Student: How does a small binder grip a site where greasy side chains lie among charged ones, all competing with water for partners? The target is a large polyvalent protein associated domain-containing protein from Oscillospiraceae, possibly just one domain of it.

Target: MILTINEDAYRFKTLSEFKSSMSRGGDVEFKWKGTDYTLSSIWPNEKMKFSIGPCTRVEKDCTVYDTVDELLEYKVGGDRLRDIITQAEIIDRTL

Starting minibinder: SLRIELPEFKKEQHTRSVNGFIKMLAELYGVSYRYEDNGKIIVVEGAELSPEEQERVYKKFKKRLRRFIAYLQN

In silico complex, binder last:
């Protein structure tokens, strides 16, 4: 069993890798400072947008951004997403 | 295969958005799809995927599609 390889496949090694994944319509579930977050590409007016918020069964806390660059400024426990996404524990994501 | 019932949307733009989202998901996950029952059902097939990957992909496809549909209806 090669667990390390599977876990490395989920990690975003660079910010560029993250941007590419989101631009392809990807999604991410990650943990940071004890809280789980869900992040998804959505298609509300035939244009891709990005939704992010703490993992919940309701969507009231989700924020929607028009671009990945704006999404990267989202605050996760006081930290910018761009600064922590390559270090966060990735629970699941689009490969 | 995965079979998902699609609601009727009042707005034609929502129908187009859902169709585009389905196409994007199918390309992303490497699966095929077709419409049945006059567009009321979508059938998703990952015939080239292992059974384990099929289960994972079908679960994710369904979850993402239903969540997006709910977003449009709110």

Tutor: It has to cover nonpolar surface without stranding charges or hydrogen-bonding groups. All structures and binding changes here are computed, not measured. Each variant is compared with the baseline, the best design so far.

Student: In the binder's first helix, Q13 hydrogen-bonds to target N45, S17 bonds to the backbone of target P44, and M24 rests against target G25 and W43. Is Q13E+S17M+M24F beneficial, detrimental or neutral?

Tutor: Strongly detrimental, by prediction. No reliable bound arrangement emerges. Lost hydrogen bonds or a crowding ring could be responsible, but the three mutations can't be separated.

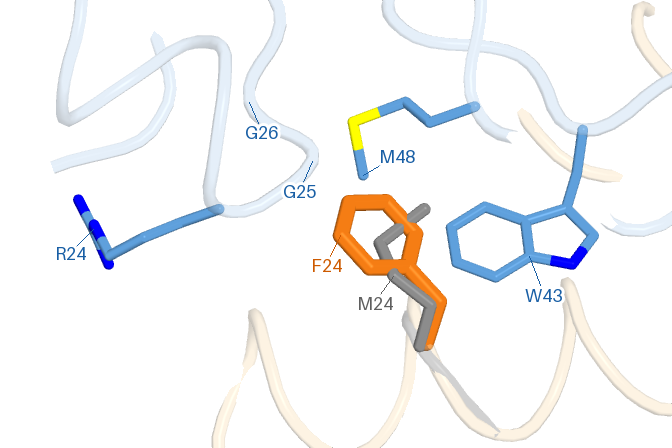
M24F is overlaid on the baseline pose near target G25 and W43, with the old side chain gray, the new one orange and target residues blue. Each close-up shows one of several predicted models, with close polar atoms joined by dashes; the discussion ignores those that don't recur across predictions.

Student: Y29, in the same helix, only grazes target D27 and T94. Is Y29R affinity-enhancing, affinity-reducing or neutral?

Tutor: Sharply affinity-reducing in the model, which can't place the binder with confidence. Arginine might seem suited to a nearby aspartate, but the ring may supply packing that a flexible, charged chain cannot.

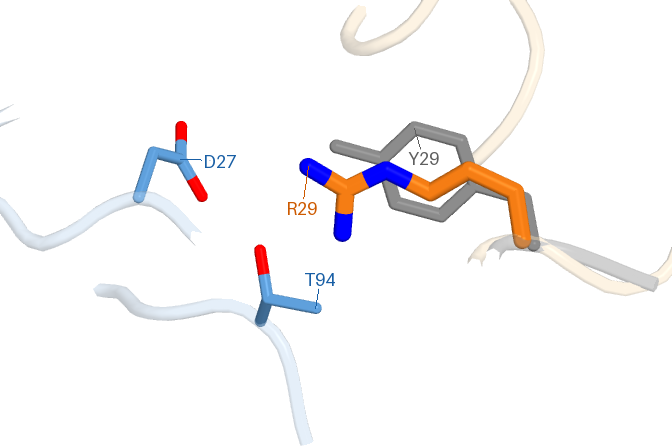
Y29R is overlaid on the baseline pose beside target D27 and T94.

Student: Loop residue E8 has no steady target contact, while R67 in the second helix lies against target E59 in a salt bridge. How does E8R+R67Y affect the favourability of binding?

Tutor: It goes up in the prediction, making this the baseline. Y67 still touches E59, adds target I42 and hydrogen-bonds to target S51, while R8 stays uninvolved. A ring that covers nonpolar surface and offers a hydroxyl plausibly outweighs an exposed salt bridge, though neither mutation is tested alone.

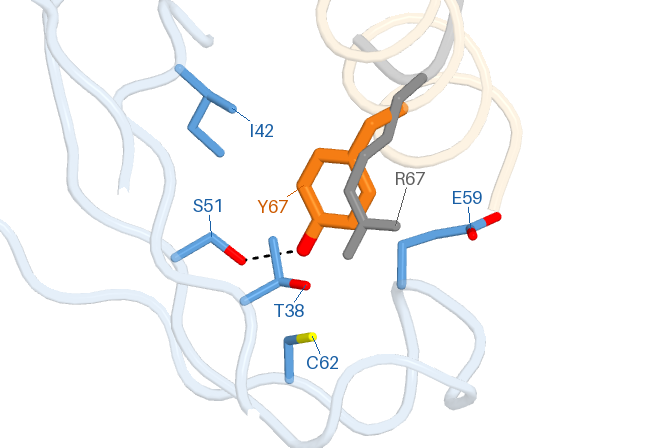
R67Y is shown with target I42, S51 and E59.

Student: One helical turn along, Y71 contacts target I42, P44, E59 and V64. Any binding benefit from Y71W?

Tutor: Yes, a predicted benefit, and it joins the baseline. Tryptophan keeps the same partners, probably covering this largely nonpolar patch more fully. Elsewhere, binder L28, Y29 and R64 gain contact with target R24, T94 and G26, respectively.

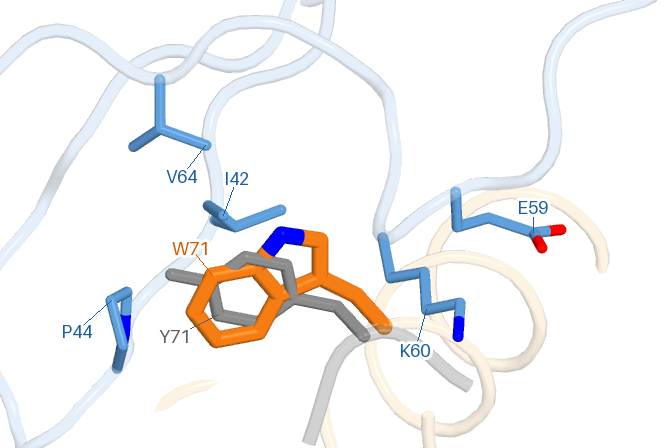
Y71W is shown among target I42, P44, E59 and V64.

Student: In the second helix, E52 has no steady partner, R56 brushes target L95, and K60 forms salt bridges with target D27 and D92. E52D+R56K+K60R would impair recognition. True?

Tutor: True, predicted recognition is badly impaired. D52 and K56 make no lasting contact, and R60 loses both bridges, only skimming D92. Lysine's compact charged tip may fit between those acids better, although the other mutations could contribute.

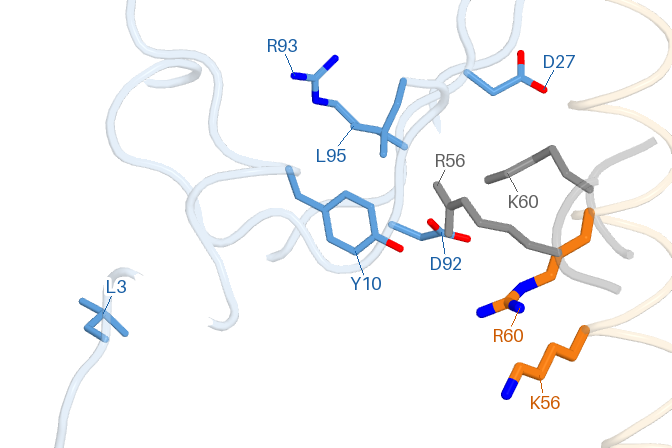
K60R and R56K are shown with target D27, D92 and L95.

Student: Neither N19 in the first helix nor N38 in a loop steadily touches the target. Would N19D+N38D compromise the binder's hold?

Tutor: Yes, severely, according to the model, which finds no convincing complex. The contacts don't explain why.

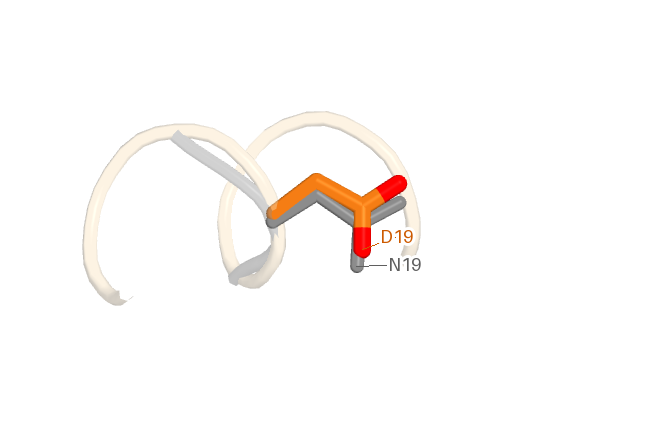
N19D is overlaid on the baseline pose, with no target residue close enough to draw.

Student: Binder H14 and E52 lack steady partners, and the terminal N74 leans on target K60. Which label fits H14Y+E52D+N74Q?

Tutor: Detrimental, by a wide predicted margin. Y14 and D52 remain uninvolved, and Q74 just brushes target E59 and K60. Binder Q13 also loses its packing against target N45, and W71 against E59. No single culprit stands out.

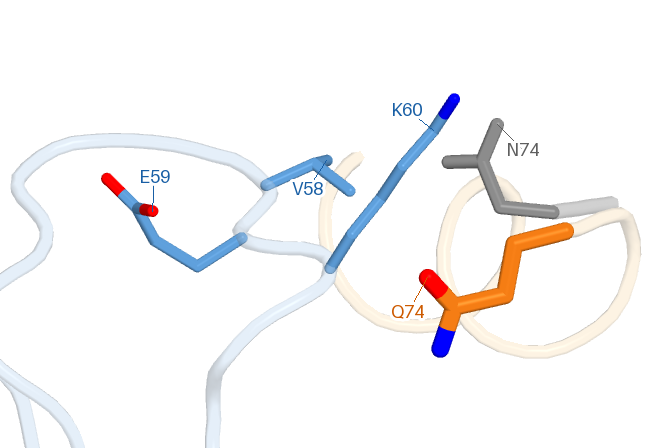
N74Q is shown beside target E59 and K60.

Student: Binder Q13 now touches and hydrogen-bonds to target N45, and Y29 does both with target T94. How would you classify Q13M+Y29N?

Tutor: As heavily affinity-reducing in the prediction, with no dependable docking. Methionine can't replace the amide's hydrogen bond, and asparagine lacks tyrosine's reach, so either might matter.

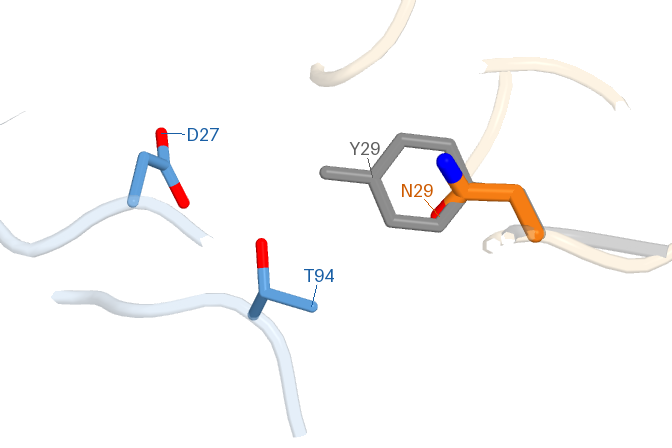
Y29N is overlaid on the baseline pose near target D27 and T94.

Student: F68, in the second helix, sits against target I42, W43 and P44. What does F68L do to the favourability of binding?

Tutor: The computed favourability goes down steeply. Leucine retains only W43. Binder L72 picks up P44, but S17 loses a hydrogen bond to the target backbone and Y29 lets go of target T94. Being greasy seems insufficient here, since it may take a broad ring to span all three residues.

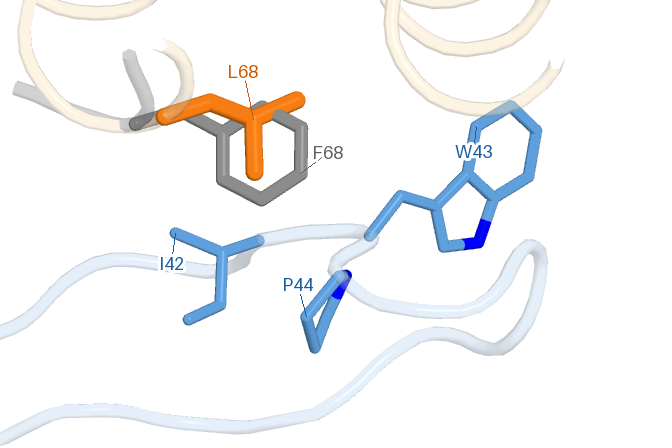
F68L is shown against target I42, W43 and P44.

Student: In the first helix, G20 lightly touches target W43, and L28 contacts target R24 and T94. Any benefit from G20K+L28F?

Tutor: None. It's a major predicted liability, leaving the binder's placement uncertain. Both mutations add bulk where the helix approaches the target, so crowding at either spot is plausible.

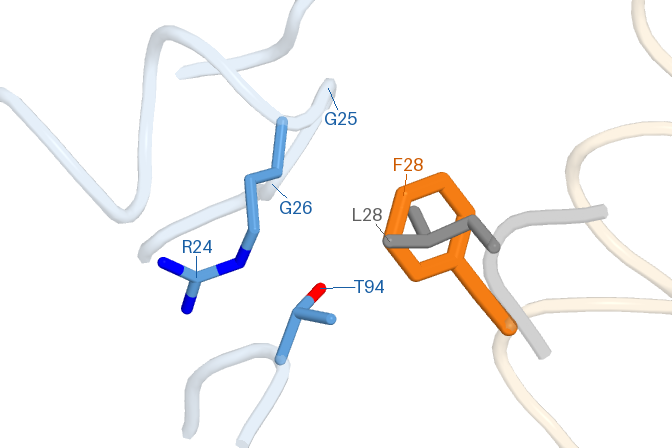
L28F is shown with target R24, G25, G26 and T94.

Student: Suppose Y29N alone, replacing the tyrosine that touches and hydrogen-bonds to target T94, would impair recognition. True?

Tutor: True, modelled recognition suffers greatly, with no trustworthy complex. This mutation therefore does harm without Q13M. As with arginine, a polar side chain apparently can't stand in for the ring.

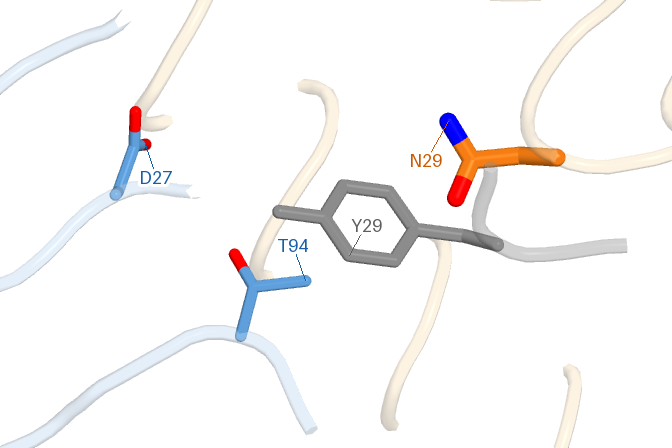
Y29N is shown next to target D27 and T94.

Student: K63, in the second helix, forms a salt bridge with target E29. Would K63V compromise the hold?

Tutor: Yes, the expected hold is far weaker. Valine has no steady partner. Binder R64 gains a hydrogen bond to target S41 but loses packing with G26, and binder Y29 leaves target T94. The site likely needs lysine's reach and charge, and valine also suits helices poorly.

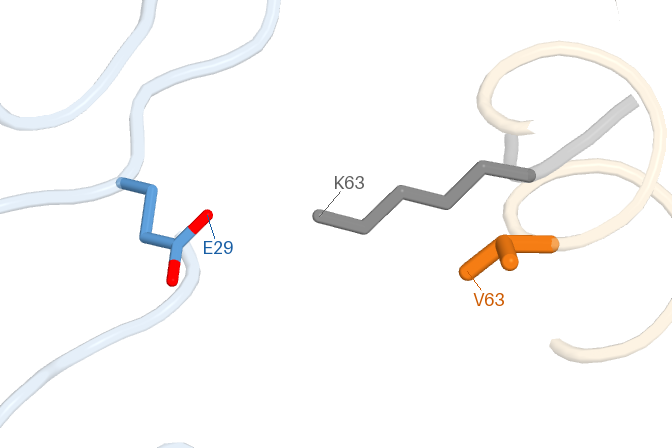
K63V is shown near target E29.

Student: Binder H14, N19 and Q73 are helical residues without steady target contacts. What label does H14D+N19D+Q73E get?

Tutor: Beneficial, as predicted, and all three enter the baseline. None of them engages the target. Binder S17 gains contact with target E46, while binder N74 leaves target K60, which hardly explains the improvement. Evidently N19D is tolerable in this company, despite the earlier result with N38D.

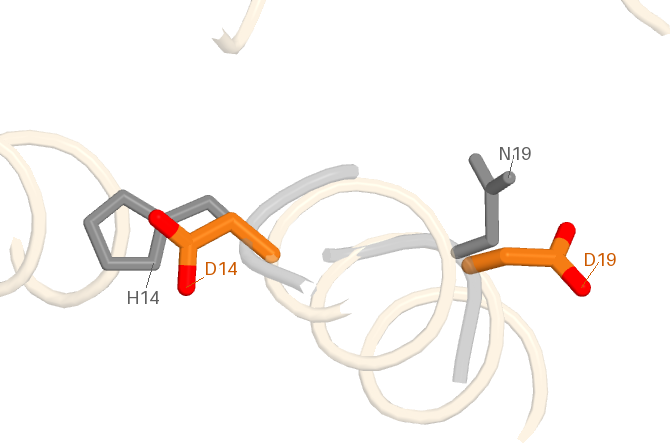
H14D and N19D are shown, with no target residue close enough to draw.

Student: Binder S17 now nestles against target E46 and hydrogen-bonds to the backbone of N45 and E46. Which class does S17Y fall in?

Tutor: Affinity-reducing, drastically so in the model, and no clear binding geometry survives. Serine holds its hydroxyl close to the helix, whereas tyrosine probably overshoots and crowds the target loop.

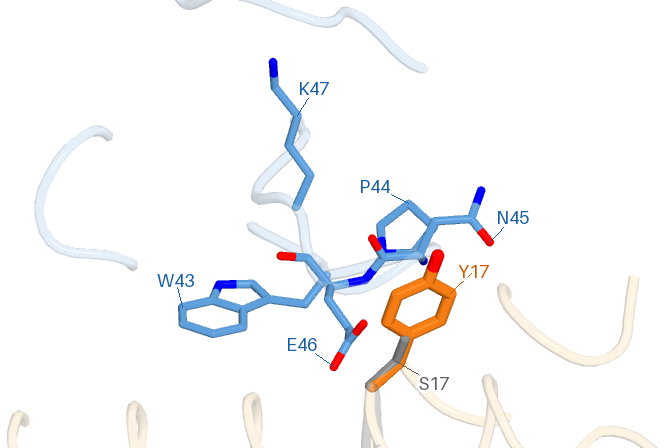
S17Y is overlaid on the baseline pose beside target W43, P44, N45 and E46.

Student: Binder Q13 touches target N45, K60 pairs with target D27 and D92, and K63 with target E29. How does favourability respond to Q13M+K60R+K63R?

Tutor: It falls a long way in the prediction, without a credible bound structure. Both positive charges remain, so shape may matter, but Q13M prevents pinning this on the arginines.

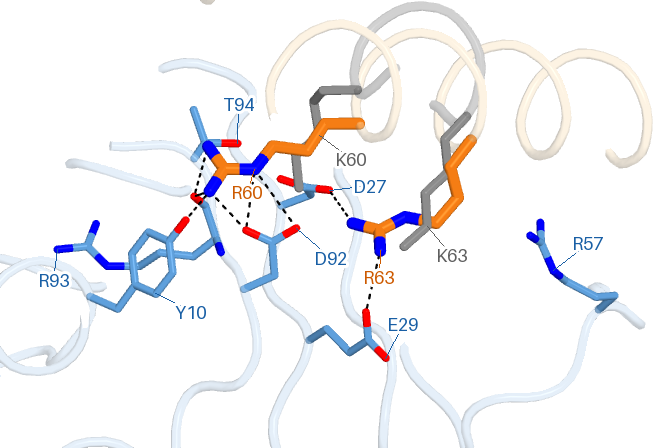
K60R and K63R are shown with target D27, E29 and D92.

Student: Binder K63 bridges to target E29, Y67 covers target S40, I42, S51 and E59, and N74 grazes target K60. Does K63N+Y67N+N74Y bring any benefit?

Tutor: None, it's a serious computed liability, and the docking becomes unreliable. Short, neutral asparagines presumably forfeit both the salt bridge and the ring's coverage, though each mutation's share is unknown.

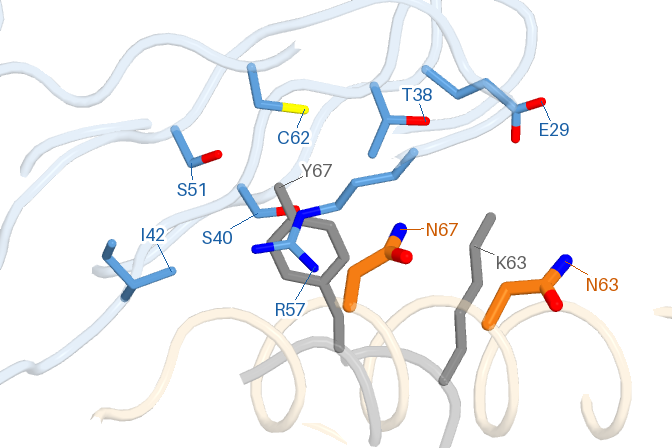
Y67N and K63N are shown with target E29, S40, I42 and S51.

Student: Binder M24 lies against target G25 and W43. Is it true that M24L would impair recognition?

Tutor: True, and greatly, with the model unable to settle on a complex. The sizes are similar, but methionine is unbranched and flexible. It may slip into a space that leucine, and perhaps the earlier phenylalanine, cannot.

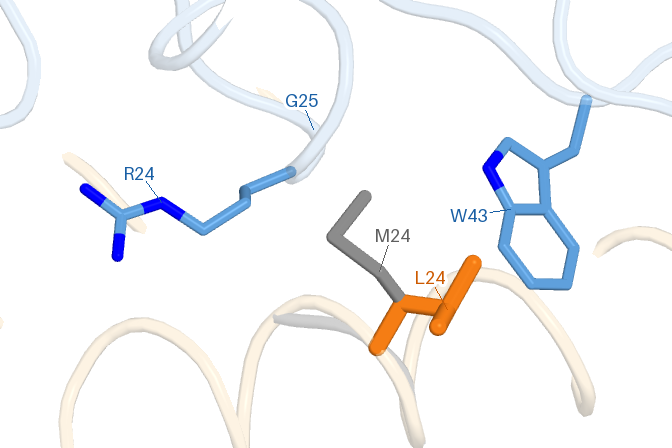
M24L is overlaid on the baseline pose by target R24, G25 and W43.

Student: Binder S17 bonds to the backbone of target N45 and E46, and W71 covers target I42, P44, E59 and V64. Would S17N+W71E compromise the hold?

Tutor: Yes, the predicted hold is much poorer, with no well-defined placement. Glutamate would bring negative charge to a greasy patch beside an acid, and asparagine may be too large for serine's spot. Either could be responsible.

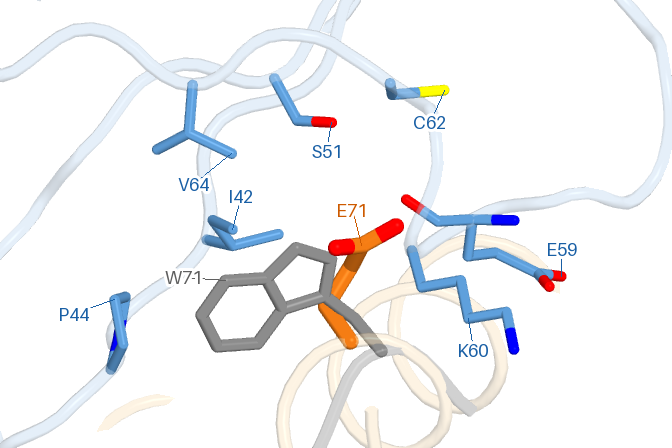
W71E is overlaid on the baseline pose among target I42, P44, E59 and V64.

Student: Which design comes out best overall?

Tutor: The one carrying E8R+H14D+N19D+R67Y+Y71W+Q73E. Its predicted binding is far better than the start's, and its interface is modelled with confidence.

Final sequence: SLRIELPRFKKEQDTRSVDGFIKMLAELYGVSYRYEDNGKIIVVEGAELSPEEQERVYKKFKKRLRYFIAWLEN

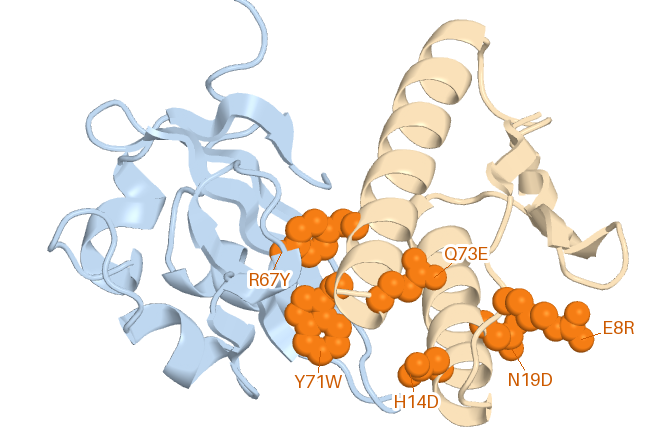
The final complex shows the target in pale blue, the binder in pale orange and the changed side chains as orange spheres.

Student: What does this target want from a binder?

Tutor: The predictions favor an aromatic cluster, binder Y67, F68 and W71, around target I42, W43, P44 and V64, with the tyrosine hydroxyl reaching target S51. Beside it, they favor lysines at binder positions 60 and 63 facing target D27, D92 and E29. Binder R64, never varied, hydrogen-bonds to the target backbone at G25, G26 and S41.

On the first helix, they favor a small serine at 17 against the target's N45–E46 backbone, a flexible methionine at 24 against target W43, and tyrosine at 29 against target T94. They argue against shrinking the rings, removing the lysine charges or adding bulk where this helix lies close. Even a conservative swap such as M24L can carry a large predicted cost.